# A nanobody against a DUF4279 domain-containing protein

An arginine on a loop of the target, a DUF4279 domain-containing protein, sits beside both CDR1 and CDR3, two of this nanobody's binding loops. The site continues across the target's strands to its final phenylalanine. All structures and binding outcomes here are predicted rather than measured.

Target: MNKTKVKVEFVIVGDEFNPGLVTEKLQINPNEYWVKGDDIKGRNIKRKDSCWIIGTEYEESSDINNQIIKVLNKIQDKKSNLCELGEYFNLEYILLIIINIEENEKPAIYFENEVIQFMNDIKGKIDIDLYIF

Starting nanobody: EVQLVESGGGVVQPGGSLRLSCAASGFTLSLDDMYWYRQAAGIERELIAAILSNGDTRYVDSVKGRFTISRDNSENTMYLQMNSLRAEDTGLYYCARLNPRARVLKNLDGIIWGQGTLVTVSS

Predicted structure:
Amino acid sequence: MNKTKVKVEFVIVGDEFNPGLVTEKLQINPNEYWVKGDDIKGRNIKRKDSCWIIGTEYEESSDINNQIIKVLNKIQDKKSNLCELGEYFNLEYILLIIINIEENEKPAIYFENEVIQFMNDIKGKIDIDLYIF
Amino acid sequence: EVQLVESGGGVVQPGGSLRLSCAASGFTLSLDDMYWYRQAAGIERELIAAILSNGDTRYVDSVKGRFTISRDNSENTMYLQMNSLRAEDTGLYYCARLNPRARVLKNLDGIIWGQGTLVTVSS
């Protein structure tokens, strides 16, 4: 029996920035990164933007905040670095929340003020994608 | 060019079986999460099954135990085996590559849909 799972990613995307500089400035190793022009595994096309991503795996969850806090804890003291990087490189910041709902077992979906404030302060977006099975 | 092509639809009696195929070109199917949707006349498309890049499968309640999603990586093709078909399974069946990052990344923008293959279950 499949259980409801949640995955949360913090995504930094821009045109042509160096993800290595993000890693160095934040002192955080990304789960995934690429630069514009990189080959895409299994496709005959190249990346059209540069990207730096941290996040969770898909995890069994009854509350999206369990995964949000794992991501936010890594970056919450990096706000001024994120603001500087975003201004200099014209970056977009997205908190991406993916929810695979199983057996009508809906998780709690809500945002604490801390999350709202942090994302607002870095001019980021929150994106939720739901898959109901 | 990225393309999905469904095939295998047809007319069957209730209780019958069909196997649908979704052939992918322009990308490696097994590296993405892949989905089957269906659409009955006058209704929005509904998700029915998924096979994730890690091989995990998911089904909505209305098809669990009757439908099986699978893939053949050497043929770059996804399948939907449909057993114990019912009249309410009648509809246009689509395969899709959906990407949760599609709204945030240029290279992965948008949903890729096939043209659909029609399944009619009637006596």

Numbering runs sequentially along each chain, without an antibody scheme. Residues belong to the nanobody unless marked as the target's. Each design is made from, and compared with, the working design: the best so far.

## CDR2 and the middle of CDR3

Q: Suppose L52V+R101Y is present. L52 in CDR2 has no regular partner, while R101 in CDR3 forms salt bridges with target E9 and E32 and rests on target I53 and L96. Would the nanobody be a poorer binder?

A: Yes, it is predicted to be poorer. No reliable complex emerges. Losing a positive charge beside acidic strand residues is a plausible cause, though L52V may contribute.

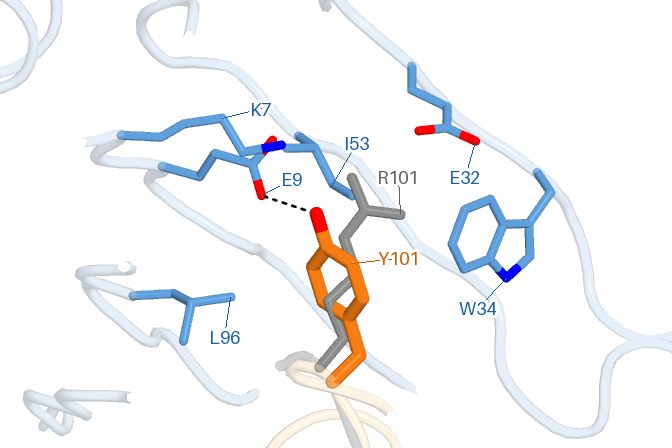
R101Y near target E9, E32, I53 and L96, with the old side chain gray, the new one orange and target residues blue. Only one of the repeated predictions is pictured each time, with dashes for its possible hydrogen bonds; the discussion ignores those that don't recur across predictions.

Q: R58 in CDR2 pairs with target E102, touches target N2 and F133, and lies near the similarly charged target K5. How does R58Q change binding?

A: It leaves predicted binding about as is. Q58 hydrogen-bonds to target N100 and E102 and still touches target F133. Elsewhere, D33 and L52 reach target Y58, and D56 pairs with target K5. These gains may offset the lost salt bridge, but the mutation is not kept.

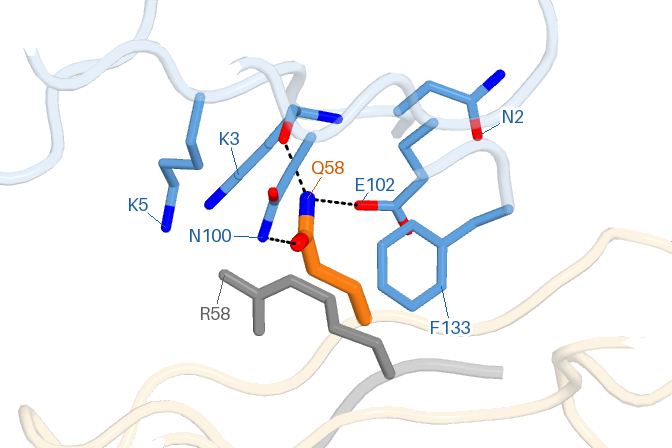
R58Q near target K5, N100, E102 and F133.

Q: L52 lacks a consistent contact, and P100 in CDR3 leans on target I98. Is binding better after L52R+P100M, or not?

A: Not better: the prediction is far worse, with no dependable placement on the target. Proline may hold CDR3 in shape, or arginine may fit badly at 52; this pair cannot separate the two.

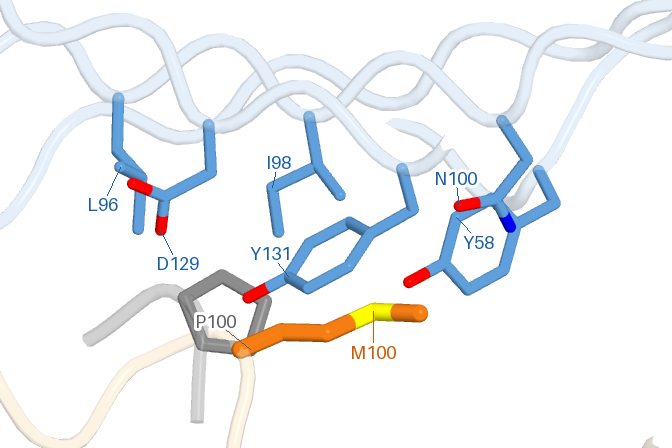
P100M near target I98, D129 and Y131.

Q: T57 in CDR2 hydrogen-bonds through its backbone to target N2, and V104 in CDR3 touches target V11 and I94. Assuming T57S+V104W is built, would it beat the working design?

A: Most likely, yes: predicted binding improves, and this becomes the working design. S57 has no lasting contact. W104 lies against target I94, K125 and D127 and hydrogen-bonds to that aspartate. Its broad ring may cover the strands better, although neither mutation is tested alone.

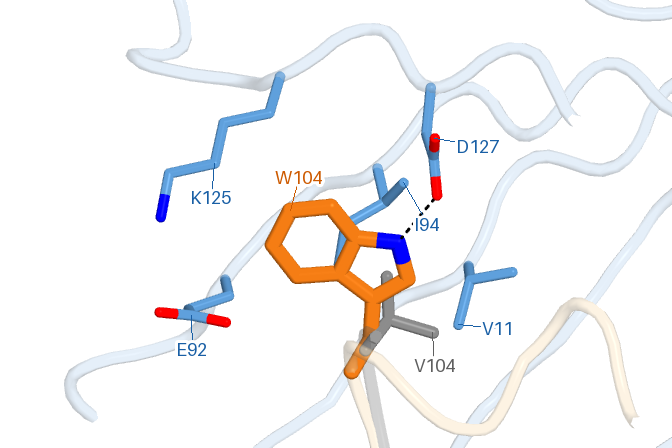
V104W near target V11, I94, K125 and D127.

## Along CDR3 and its neighboring loops

Q: Suppose D32Y+N99E+R103N is present. D32 in CDR1 forms a salt bridge with target R43, which N99 in CDR3 only grazes, and R103 pairs with target D127. Would the nanobody bind more poorly?

A: Yes, far more poorly by prediction, and no convincing complex forms. Removing salt bridges in separate parts of the site probably hurts, but no single mutation can be blamed.

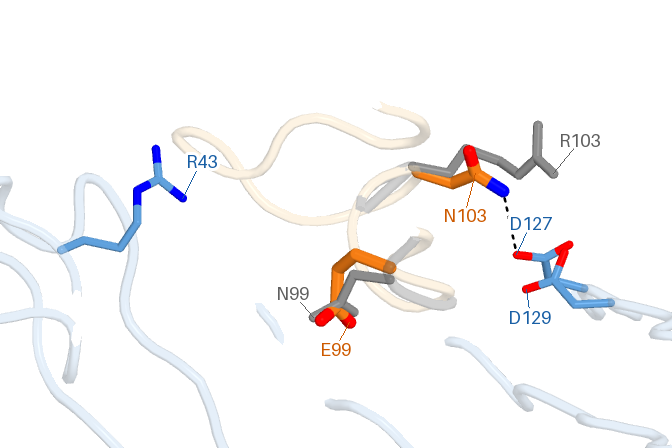
N99E+R103N near target R43, D127 and D129.

Q: L108, late in CDR3, only brushes target R43 and R47. Briefly, how does L108Q change binding?

A: Computed binding stays about level, so L108 remains. Q108 skims target I40 and R47, while N107 loses its contact with target R47. A position this peripheral seems to accept either a greasy or a polar side chain.

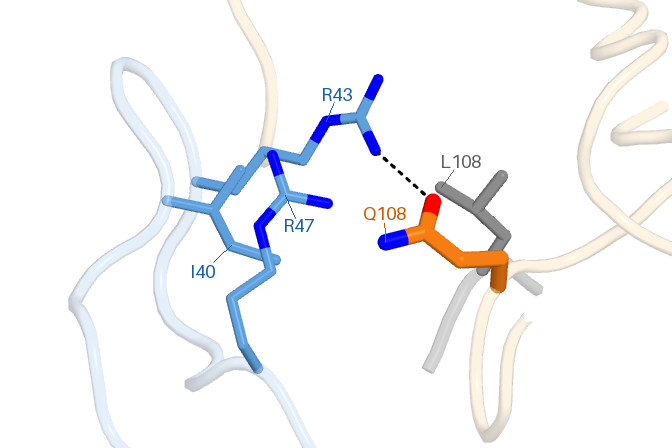
L108Q near target I40, R43 and R47.

Q: R101 pairs with target E9 and E32 and touches target I53, while W104 covers target I94, K125 and D127. Is binding better after R101N+W104F, or not?

A: No, it is predicted to be far worse, without a trustworthy bound structure. Asparagine lacks arginine's charge and reach, and phenylalanine lacks tryptophan's hydrogen-bond donor. Either loss could matter.

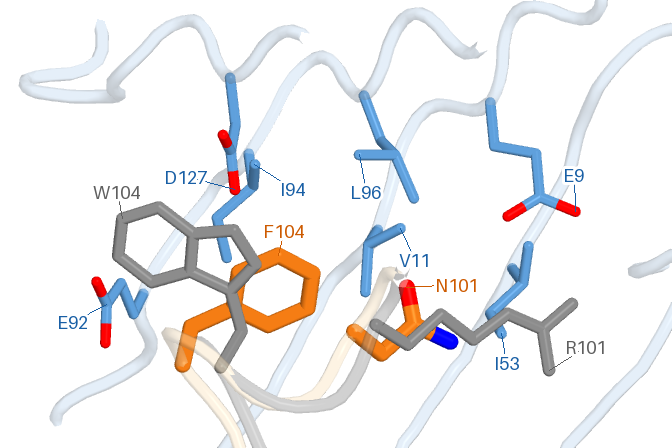
R101N+W104F near target E9, I53, I94 and D127.

Q: A50 in CDR2 sits against target F133, and R101 engages target E9, E32 and I53. If A50G+R101S is built, would it outdo the working design?

A: Probably not; it is expected to fall far short, and its placement is uncertain. Another setback involving R101 suggests that its salt bridges matter, though glycine also removes the methyl group at 50.

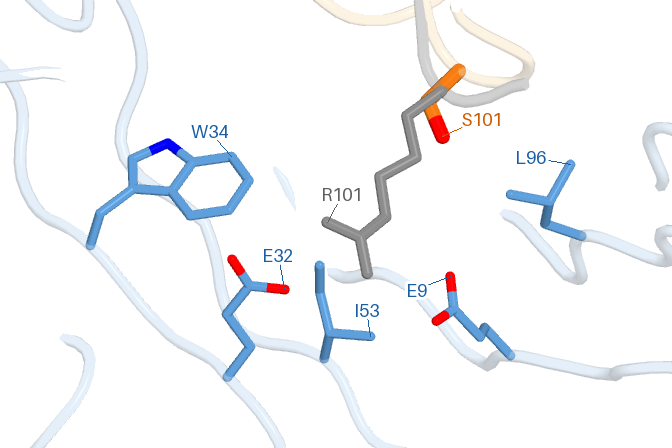
R101S near target E9, E32 and I53.

Q: Suppose CDR3 carries L98K+R103K+N107G. L98 touches target Y131, and R103 pairs with target D127. N107 hydrogen-bonds to the backbone of target K46 and rests against target R47 and K48. Would this be a poorer binder?

A: No, a better one in the prediction, and it becomes the working design. K98 still meets target Y131, K103 preserves the salt bridge, and G107 merely grazes target I45 and K48. These contacts do not explain the gain, which belongs to the mutations as a group.

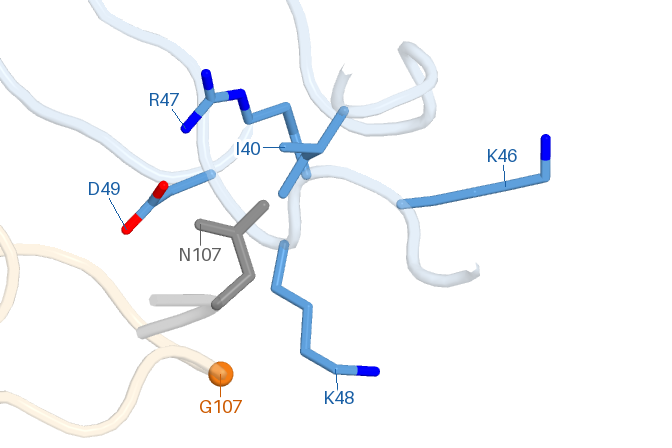
N107G near target K46, R47 and K48.

## The target's strands and their edges

Q: R58 contacts target E102 and F133, P100 touches target I98 and D129, and L105 nestles against target V13 and W34. In short, how does R58M+P100T+L105D change binding?

A: It erodes predicted binding. M58 touches target N100 and F133 without a salt bridge, and T100 keeps proline's partners. D105 pairs with target R47 but lies near the negative target D49. Elsewhere, F27 and D33 gain contacts while R101 and W104 lose some. Trading hydrophobic packing for a charge at 105 is one plausible cost.

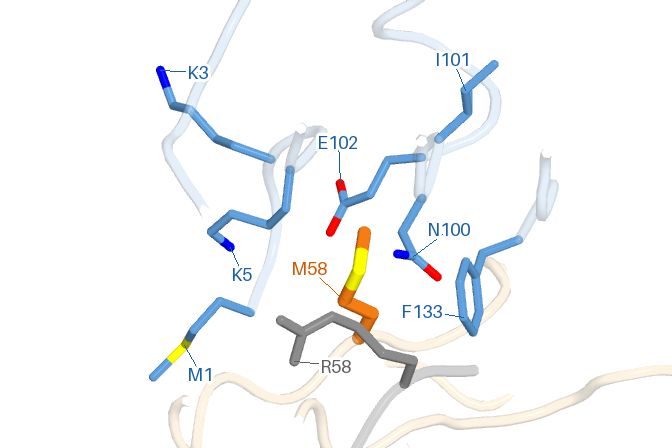
R58M near target N100, E102 and F133.

Q: In the working design, L29 and D32 in CDR1 have no persistent partners, while W104 contacts target I94, K125 and D127. Is binding better after L29I+D32E+W104F, or not?

A: Not better; it is predicted to be about unchanged, and the mutations are dropped. I29 and E32 also lack regular contacts. F104 touches target I94 and D127 without the hydrogen bond, suggesting that an aromatic ring suffices. This points toward R101N as the main problem in R101N+W104F.

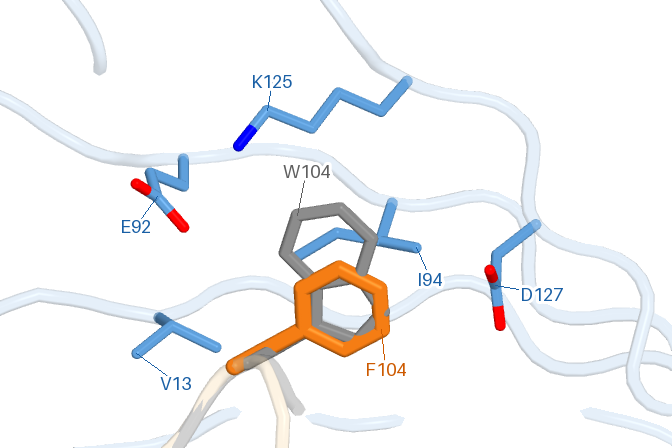
W104F near target I94, K125 and D127.

Q: R101 still bridges to target E9 and E32 and leans on target I53. Assuming R101Y is built alone, would it beat the working design?

A: Probably not; its modelled binding falls short. Y101 hydrogen-bonds to target E9 and lies against it and target L96, and R58 gains a contact with target N2. A neutral ring apparently cannot replace a positive charge beside these glutamates.

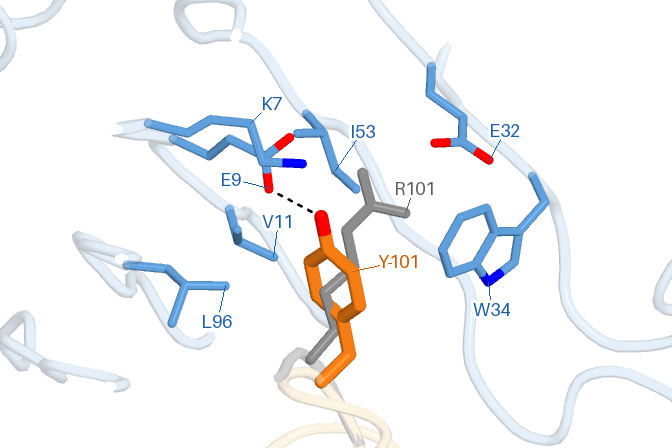
R101Y near target E9, E32, I53 and L96.

## The target loop around G42 and R43

Q: Suppose N99D is present, replacing a CDR3 asparagine that has no stable contact. Would the nanobody be a poorer binder?

A: No, it is predicted to be a far better one, and becomes the working design. D99 forms a salt bridge with target R43, which loses its contact with F27. Adding a complementary charge with almost no change in shape probably explains the gain. The earlier N99E also adds an acid, but its extra length or its companion mutations may cancel any benefit.

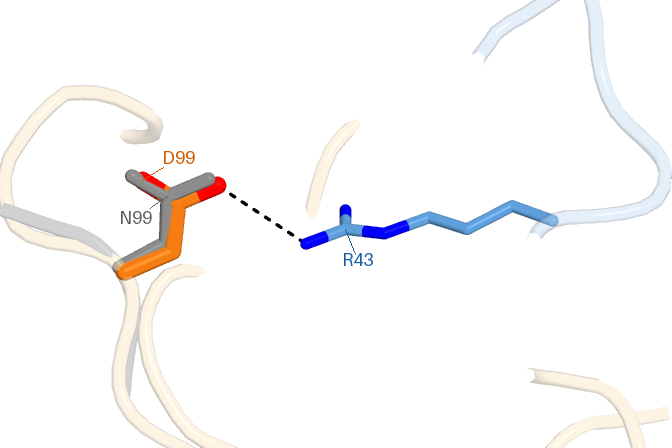
N99D near target R43.

Q: T28 in CDR1 rests on target G42 and hydrogen-bonds to its backbone through both backbone and side chain. Put briefly, how does T28Q change binding?

A: It weakens computed binding. Q28 keeps the packing and the bond between backbones but loses the side-chain bond. Threonine's short reach probably places its hydroxyl where glutamine's amide cannot easily sit.

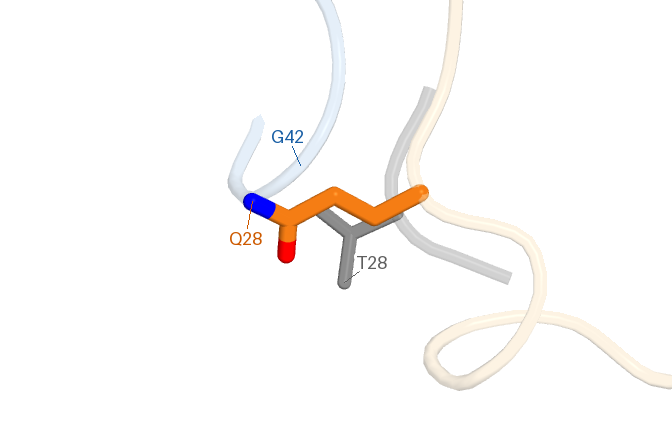
T28Q near target G42.

Q: R97, at the start of CDR3, lies close to target R43, another positive charge. Is binding better after R97T, or not?

A: No, the prediction is far worse. T97 has no regular partner, and the nanobody shifts. T28 loses its backbone bond to target G42, L31 leaves target K41, and K98 trades target Y131 for a salt bridge with target D129. F27 now meets target I45, and T28 meets target R43. Despite the apparent repulsion, R97 may support the arrangement of the binding loops.

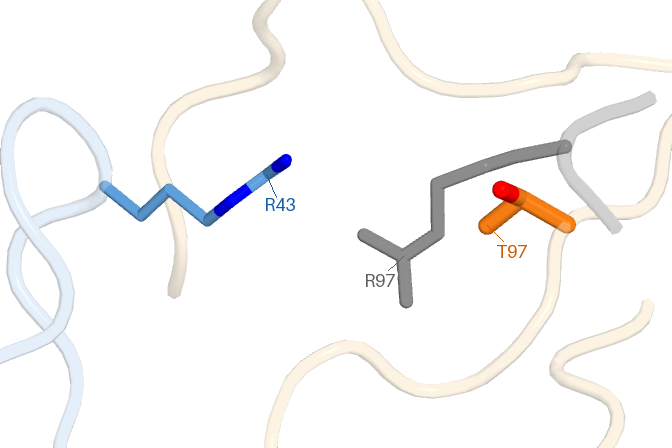
R97T near target R43.

## The whole interface

The best design carries T57S+L98K+N99D+R103K+V104W+N107G. It is predicted to bind far better than the starting nanobody, with a confidently modelled interface.

Final nanobody: EVQLVESGGGVVQPGGSLRLSCAASGFTLSLDDMYWYRQAAGIERELIAAILSNGDSRYVDSVKGRFTISRDNSENTMYLQMNSLRAEDTGLYYCARKDPRAKWLKGLDGIIWGQGTLVTVSS

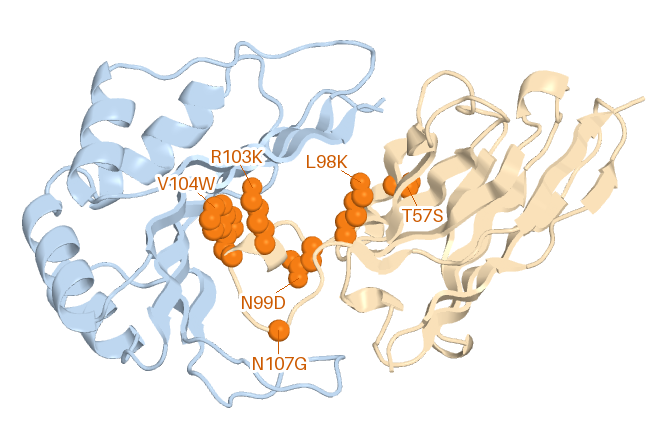
The final complex, with the target pale blue, the nanobody pale orange and side chains that differ from the start as orange spheres.

The predictions favor a CDR3 that matches the target's charges: aspartate at 99 for target R43, arginine at 101 for target E9 and E32, and lysine or arginine at 103 for target D127. Across the strands, they favor an aromatic ring at 104 and, less certainly, proline at 100 and leucine at 105. Threonine suits 28, beside target G42, while L47, A50, R58 and V60 surround target F133. Glutamine is tolerated at 58 and 108.

The predictions argue against replacing R101 with a neutral residue, lengthening 28 to glutamine, or swapping R97 for threonine just because it neighbors a like charge. An acid at 105 is also suspect, though it appears only alongside other mutations.